The target is a PucR C-terminal helix-turn-helix domain-containing protein from Streptomyces.

Target sequence: MTAPTSLNTALAQARHALAAAPAPAPPVAGLRDLGGLALLLAGVPADVRDVYRTTVLGPLPGAGRGSGAMLLETLEVFLAHDCSWTRTAEALHIHVNTVHYRVERIEVLTGRDLSRPDDRVDLRAALLCR

Starting nanobody sequence: QVQLVESGGALVQPGGSLRLSCAASGFTVRSNSMRWYRQAPGKEREWVAGILRNTDFTKYEDSVKGRFTISRDDARNTVYLQMNSLKPEDTAVYYCAKLELADSDYPRGYWGQGTQVTVSS

The predicted pose of the binder on its target:
């Protein structure tokens, strides 16, 4: 006897909190900007978090000859810098064209569109469920 | 034989609009990620917009977001770049590109000849 309704409510609340965030703060670690989301997700059962993470990230963590860790880092930094190409490139010490190529790869692997707020929320939440 | 032919470049006034076309042959545009680049005199070629293969996912360089729209017409095997609210800094040769994206930071690709866009009063 599980409570699927409470899970949907928790996810909806997490999305509302992220969407209602104040004006973008300076680029800092995204986890601090999402501290409430991480705390909310800690109350979700581990098996539910695992299903959600696997569903949203798909094959990304195990991607292509060990490149999954690199793509996960790029996704994390990209989201933390408000999806800014230039700031992500600076933070990772790579060319901006490389950020574009990696984001395309992330989208292929996850099926998520990083230009859409709903997909960004799902990706941020899935990264916190690791 | 892969070919990309850009057209539609013109001289326009600031605030004007233009639609660029990229007619492709030798491959299906739907099955390939397609991109627009531009190169102003004395500058590096810079990415402008992209549309992801087999999806409607689009991405834009920050300075063109909200003004430019990339799209694809599968029936005509053609990619478009609708450019609105044009500014003098948009002056450049615009290139359509098919890049073979793999597990590499250095993709290889095919480029068209380019079409000149000039924005001046």
């Amino acid at each position: 006897m599980t409570a699927p309704t409470s899970l949907n409510t928790a996810l909806a609340q997490a999305r509302h909190a992220l969407a209602a965030a104040p004006a973008p703060a300076p680029p800092v670690a995204g986890l601090r900007d999402l501290g409430g989301l991480a705390l909310l997700l800690a109350g979700v059962p581990a098996d539910v978090r695992d299903v959600y993470r696997t569903t949203v990230l798909g094959p990304l963590p195990g991607a292509g000859r060990g490149s999954g860790a690199m793509l996960l880092e790029t996704l994390e930094v990209f989201l933390a810098h408000d999806c800014s190409w230039t700031r992500t490139a600076e933070a990772l010490h790579i060319h901006v064209n490389t950020v574009h190529y990696r984001v395309e790869r992330i989208e292929v692997l996850t099926g998520r569109d990083l230009s859409r707020p709903d997909d960004r929320v799902d990706l941020r939440a899935a990264l916190l469920c690791r | 034989q892969v070919q990309l032919v850009e057209s539609g470049g013109a001289l326009v006034q600031p605030g004007g609009s233009l639609r660029l076309s990229c007619a492709a042959s030798g491959f299906t545009v739907r099955s390939n990620s397609m991109r627009w680049y531009r190169q102003a005199p004395g500058k590096e070629r810079e990415w402008v917009a992209g549309i992801l293969r087999n999806t409607d996912f689009t991405k834009y360089e920050d300075s063109v977001k909200g003004r430019f729209t990339i799209s694809r017409d599968d029936a005509r095997n053609t990619v478009y770049l609708q450019m609105n609210s044009l500014k003098p800094e948009d002056t450049a040769v615009y290139y359509c590109a098919k890049l073979e994206l793999a597990d590499s930071d250095y993709p290889r690709g095919y480029w068209g000849q380019g079409t000149q866009v000039t924005v001046s009063s």

All structures and binding outcomes here are computed predictions, not measurements.

The first variant changes binder lysine 59 to tyrosine. This CDR2 lysine forms salt bridges with target Glu107 and Asp113 and rests against Trp85, Leu114 and Ser115. Predicted affinity is far lower than for the parent, the best design so far. No reliable pose emerges, but losing a positive charge beside two acids is a likely cause.

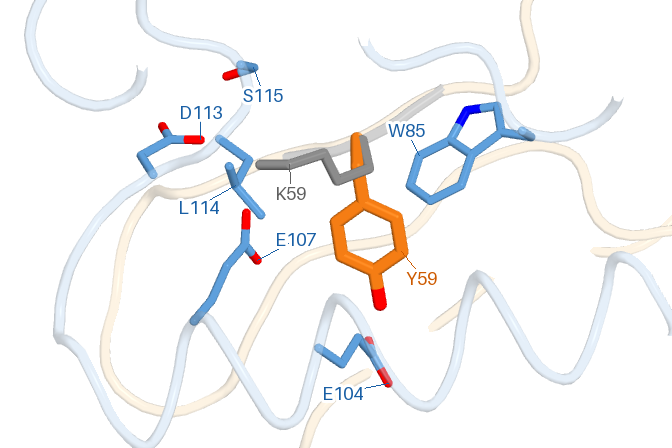
Lysine 59 to tyrosine, laid onto the parent's pose, with the old side chain gray, the new one orange and target residues, including Glu107 and Asp113, blue. Each close-up shows one of several predicted models, with close polar atoms joined by dashes; the description keeps to bonds found in a majority of the models.

Changing binder leucine 52 to tryptophan alters a CDR2 residue lying against Glu104, Glu107 and Val108 on a target helix. In this variant, the modelled hold on the target is weaker. Its contacts are uncertain, though the large ring may crowd the helix.

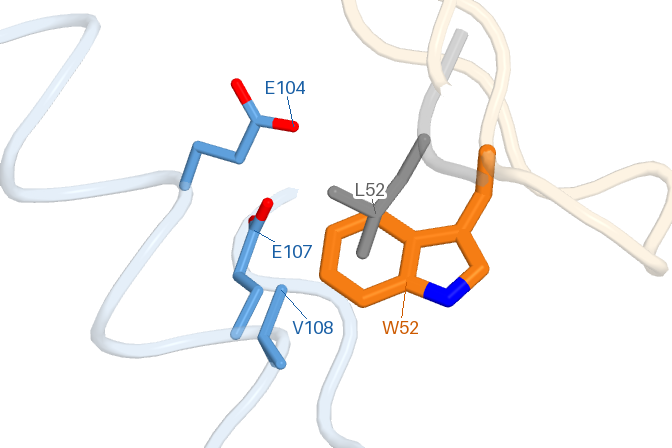
Leucine 52 to tryptophan, beside target Glu104, Glu107 and Val108.

In CDR3, swapping leucine 101 to proline replaces a side chain that touches target Glu104. All told, the variant is predicted to bind more weakly. The model cannot place it with confidence. Proline restricts the backbone and lacks an amide hydrogen, so it may distort the loop.

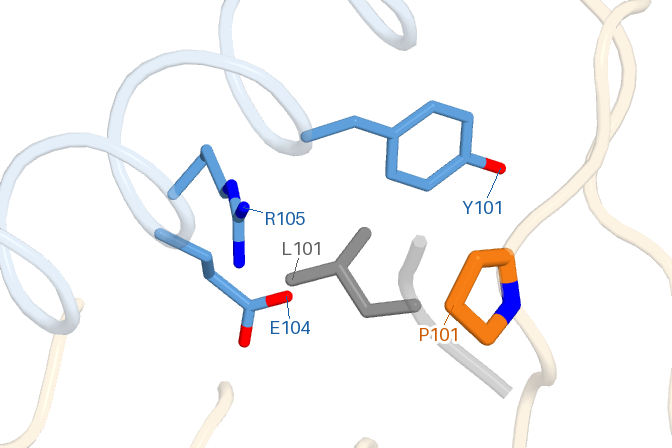
Leucine 101 to proline, laid onto the parent's pose near target Tyr101, Glu104 and Arg105.

The next swap is binder phenylalanine 57 to tyrosine, in CDR2, where the ring lies against target Glu107 and loop residues Gly111, Arg112 and Asp113. Here the prediction is worse binding. The geometry is unresolved, but the added hydroxyl may lack room or a hydrogen-bond partner.

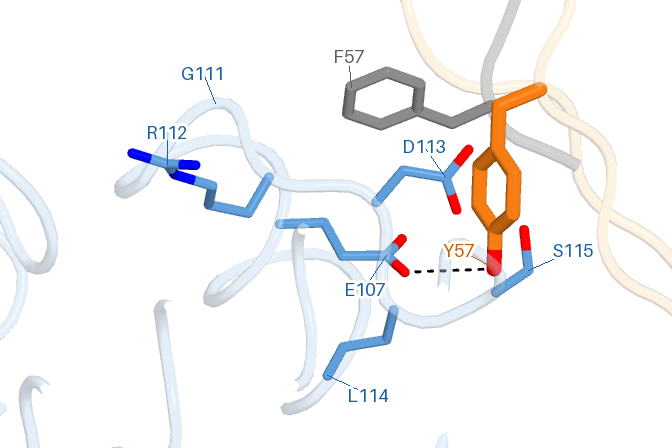
Phenylalanine 57 to tyrosine, with target Glu107 and the stretch from Gly111 to Ser115.

Changing binder phenylalanine 57 to isoleucine replaces the ring on that same target patch with a branched side chain. Predicted binding is diminished, and no dependable pose results. Isoleucine is also hydrophobic, which suggests that shape matters here too.

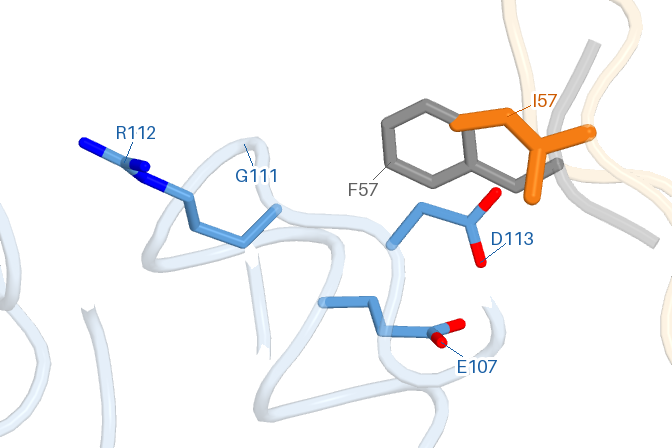
Phenylalanine 57 to isoleucine, beside target Glu107, Gly111, Arg112 and Asp113.

Swapping CDR3 aspartate 103 to tyrosine changes a residue that forms a salt bridge with target Arg105. Computed binding moves sharply downward. The new contacts are unknown, but a neutral ring cannot keep the charge pairing, and its bulk may add to the cost.

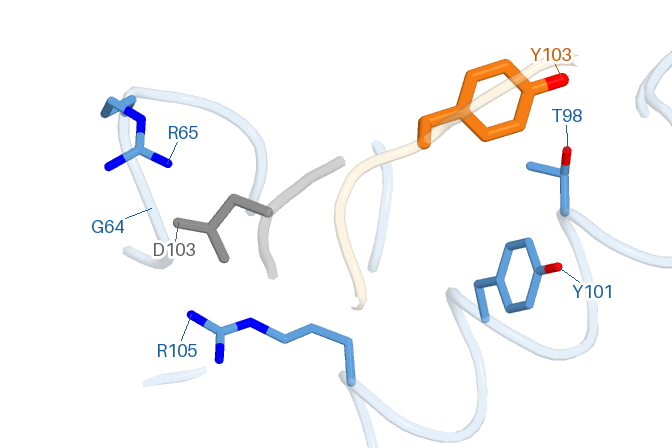
Aspartate 103 to tyrosine, laid onto the parent's pose near target Tyr101 and Arg105.

In CDR2, threonine 58 to histidine alters a residue that only grazes target Asp113 and Ser115. Predicted affinity is similar to the parent's, and the swap is not kept. The histidine brushes target Ser115. Elsewhere, binder Glu44 gains a hydrogen bond to target His95, and binder Arg45 and Trp47 gain backbone hydrogen bonds to target Asn97, while binder Arg35 stops packing against target Tyr101. The position seems too peripheral to matter much.

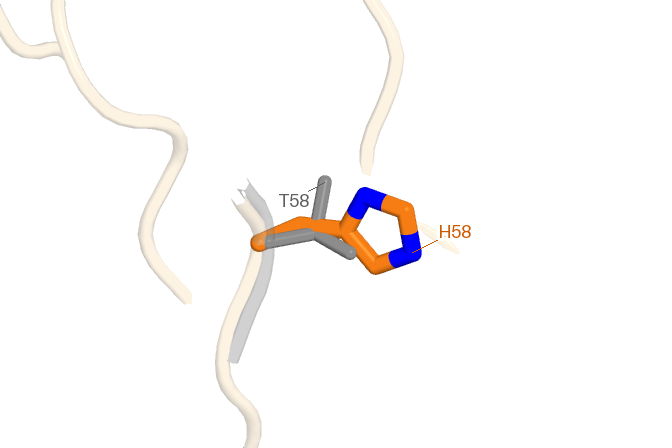
Threonine 58 to histidine, with no target residue close enough to draw.

Binder leucine 52 to phenylalanine returns to the side chain facing target Glu104, Glu107 and Val108. In this variant, the predicted hold is far weaker, with no trustworthy pose. Both aromatic replacements may fit poorly against the helix, although size alone cannot explain why phenylalanine costs more than tryptophan.

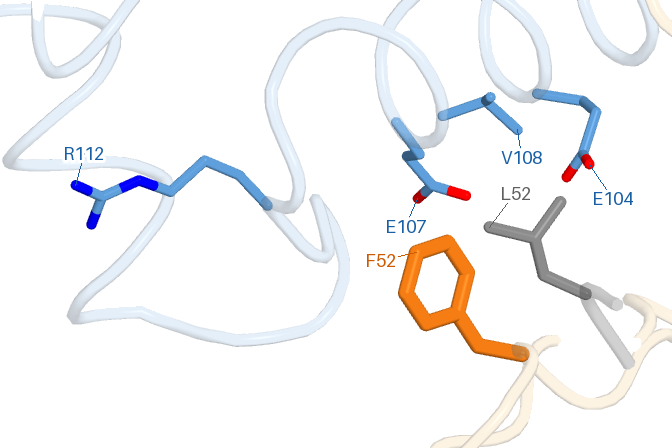
Leucine 52 to phenylalanine, with target Glu104, Glu107, Val108 and Arg112.

Binder phenylalanine 57 to leucine again replaces the ring that meets target Glu107 and the neighboring loop. All told, this variant is expected to bind more weakly. Its placement is uncertain, but leucine, like isoleucine, probably cannot reproduce the ring's broad, flat contact.

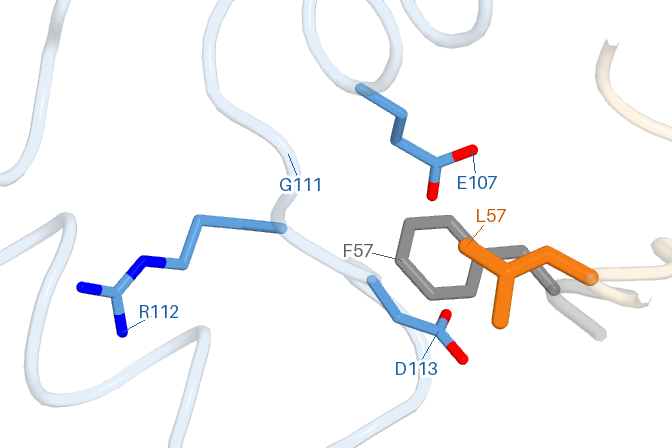
Phenylalanine 57 to leucine, near target Glu107, Gly111, Arg112 and Asp113.

In CDR3, aspartate 105 to asparagine changes a residue that touches target Thr98 and forms a salt bridge with Arg102. The upshot is worse predicted binding. The model offers no firm contacts, but the two side chains are nearly the same size, which points to the lost charge.

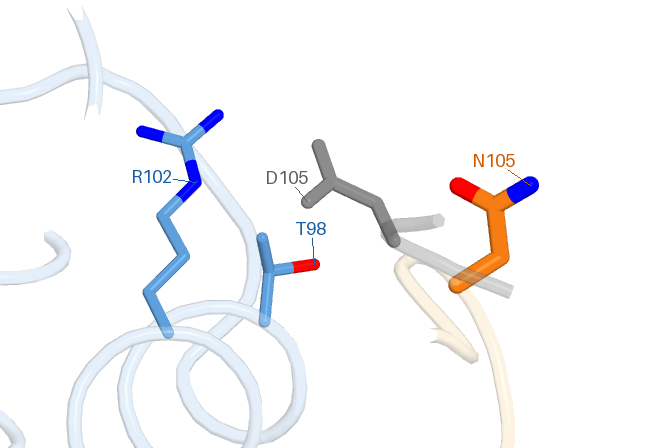
Aspartate 105 to asparagine, laid onto the parent's pose beside target Thr98 and Arg102.

Binder leucine 52 to threonine puts a smaller, polar residue where leucine meets target Glu104, Glu107 and Val108. Predicted binding is enhanced, and this variant becomes the parent. Thr52 still rests against target Glu104 and now forms a hydrogen bond with Glu107. Binder Arg53 picks up the contact with target Val108, and binder Ala102 gains a backbone hydrogen bond to target Arg105. A compact side chain with a hydroxyl probably suits this acidic surface better than hydrophobic bulk does.

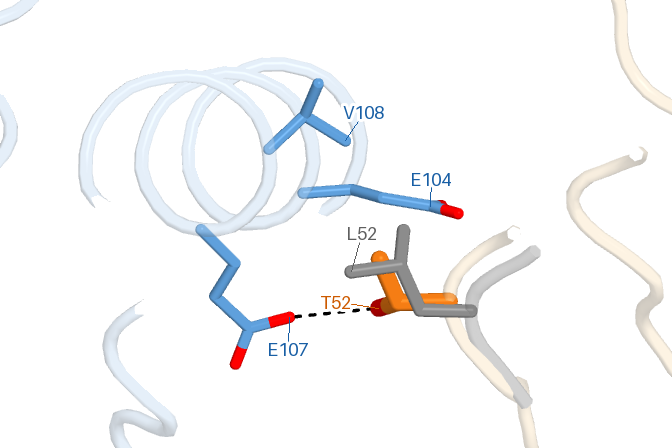
Leucine 52 to threonine, beside target Glu104, Glu107 and Val108.

On this parent, phenylalanine 57 to lysine replaces the ring lying along target Glu107, Gly111, Arg112 and Asp113. Predicted binding falls steeply, and the pose is unresolved. Despite the nearby acids, a flexible, charged chain seems unable to stand in for the ring, and target Arg112 may repel it.

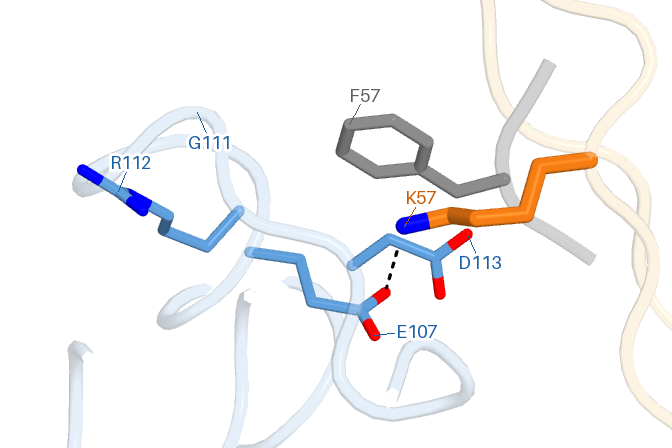
Phenylalanine 57 to lysine, with target Glu107, Gly111, Arg112 and Asp113.

Binder aspartate 105 to threonine revisits the acid that touches target Thr98 and pairs with Arg102. Computed affinity is far lower than the parent's. No reliable structure shows why, but both neutral replacements give up the salt bridge, and threonine's branching may also strain the loop.

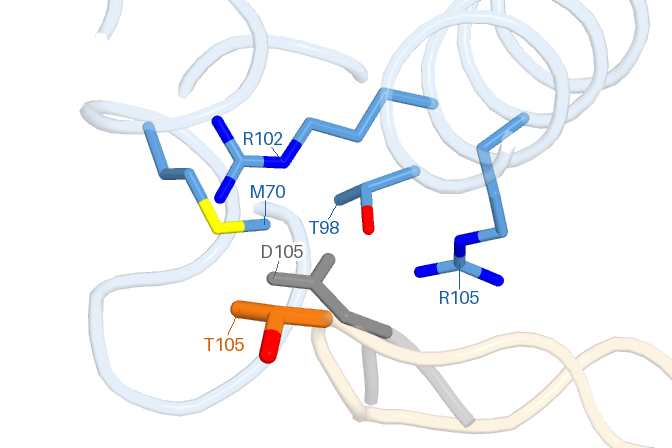
Aspartate 105 to threonine, near target Met70, Thr98, Arg102 and Arg105.

In CDR1, arginine 35 to tyrosine changes a residue that leans on target Tyr101 and forms a salt bridge with Glu104. The variant's modelled hold is much weaker. Its contacts cannot be read with confidence, though removing a positive partner from target Glu104 is a plausible cause.

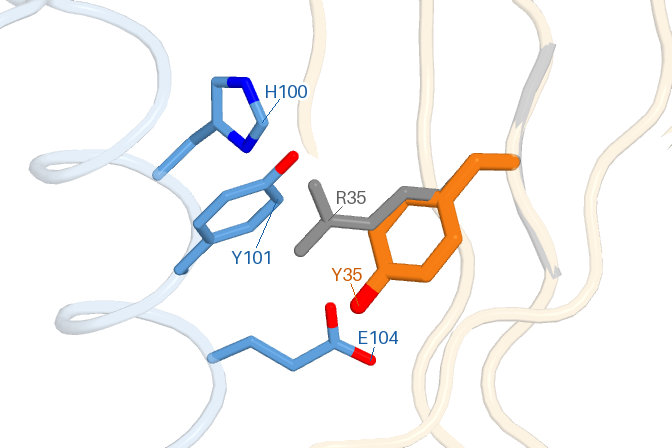
Arginine 35 to tyrosine, laid onto the parent's pose beside target His100, Tyr101 and Glu104.

Swapping CDR3 serine 104 to glutamate adds a negative charge where the serine just brushes target Arg105. All told, the variant is predicted to bind more weakly. The new glutamate and binder Ala102 make backbone hydrogen bonds to target Tyr101, binder Glu44 hydrogen-bonds to target His95, and binder Leu101 reaches target Val108. No salt bridge forms from the new side chain, and the added contacts do not explain the decline.

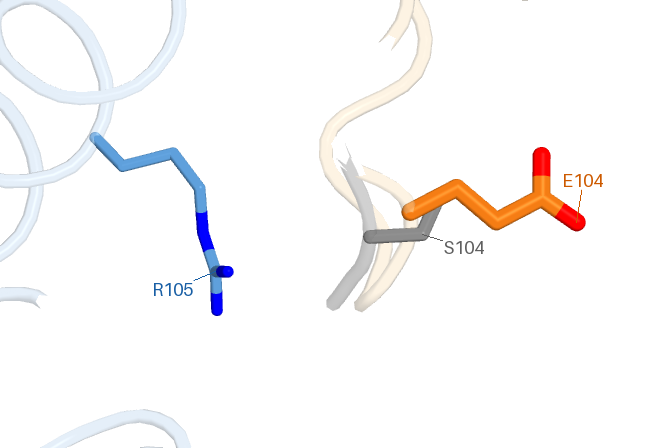
Serine 104 to glutamate, beside target Arg105.

Binder leucine 101 to arginine alters a side chain that, in this parent, touches both target Glu104 and Arg105. Here the prediction is far worse binding, with no settled pose. Repulsion from target Arg105 may contribute, and arginine, like proline, may lose the fit that leucine provides.

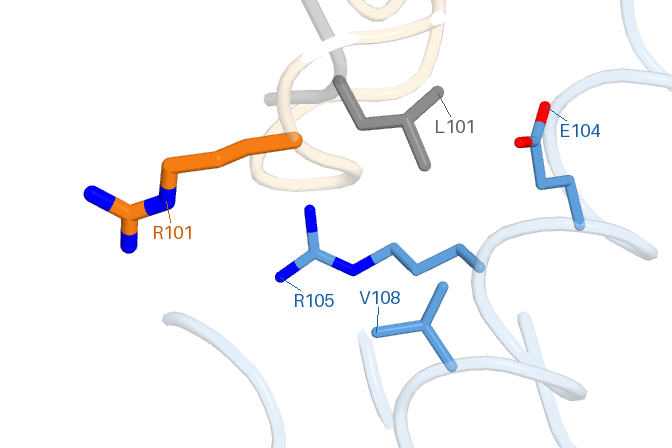
Leucine 101 to arginine, with target Glu104, Arg105 and Val108.

In CDR2, arginine 53 to proline replaces a residue resting against target Val108. Modelled binding is enhanced, and the swap joins Thr52 in the parent. Pro53 touches both target Glu104 and Val108. Binder Ala102 gains a backbone hydrogen bond to target Tyr101, while binder Arg35 and Leu99 lose their packing against that ring. Proline may steady the loop while fitting closely against the helix.

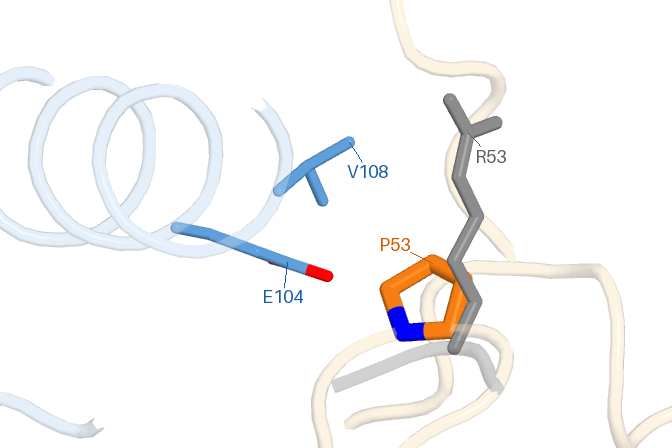
Arginine 53 to proline, beside target Glu104 and Val108.

Changing CDR3 glycine 109 to alanine adds a methyl group at a position with no lasting target contact. Predicted binding moves upward, and the swap is kept. Ala109 makes no steady contact either, but binder Arg35 gains a hydrogen bond to target His100. The effect is presumably indirect, perhaps through a less flexible CDR3.

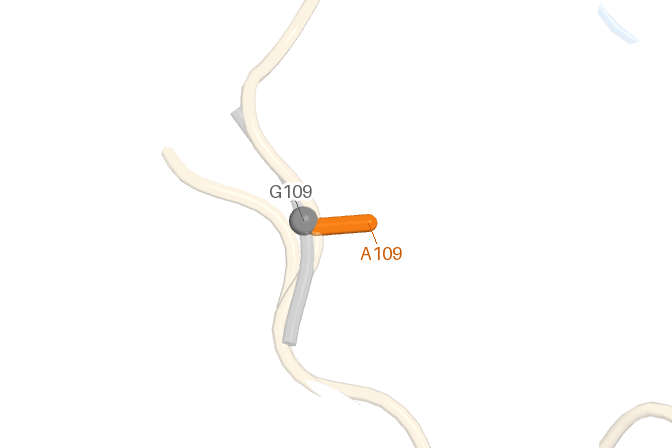
Glycine 109 to alanine, with no target residue close enough to draw.

The best design overall combines leucine 52 to threonine, arginine 53 to proline and glycine 109 to alanine. It is predicted to bind far better than the starting nanobody, and its interface is modelled with confidence.

Final sequence: QVQLVESGGALVQPGGSLRLSCAASGFTVRSNSMRWYRQAPGKEREWVAGITPNTDFTKYEDSVKGRFTISRDDARNTVYLQMNSLKPEDTAVYYCAKLELADSDYPRAYWGQGTQVTVSS

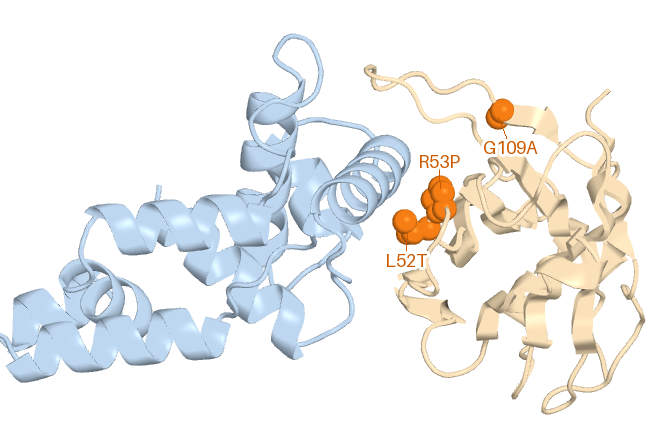
The whole final complex, with the target pale blue, the binder pale orange and the side chains that differ from the start as orange spheres.

Against this target, the predictions favor matching charges. Binder positions 35 and 59 want positive side chains: in the final model both pair with target Glu104, and Lys59 also pairs with target Glu107. Binder position 105 wants an acid facing target Arg102. Aspartate is also favored over tyrosine at binder position 103, although its initial salt bridge is not among the final contacts.

Along the target helix, the predictions favor a small hydrogen-bonding residue at binder position 52 and a compact proline at 53. Binder position 57 does best with phenylalanine against the target loop, 101 with leucine, and 109, away from direct contact, with alanine. Further support comes from residues never varied. Binder Trp47 and the Tyr60 backbone contact engage target Trp85, binder Ser33 hydrogen-bonds to target Glu104, and binder Ala102 and Pro107 meet target Tyr101.

In the binder, the predictions argue against aromatic bulk at 52, trading away the plain ring at 57, proline or arginine at 101, glutamate at 104, and neutral replacements for the charged residues at 35, 59, 103 and 105.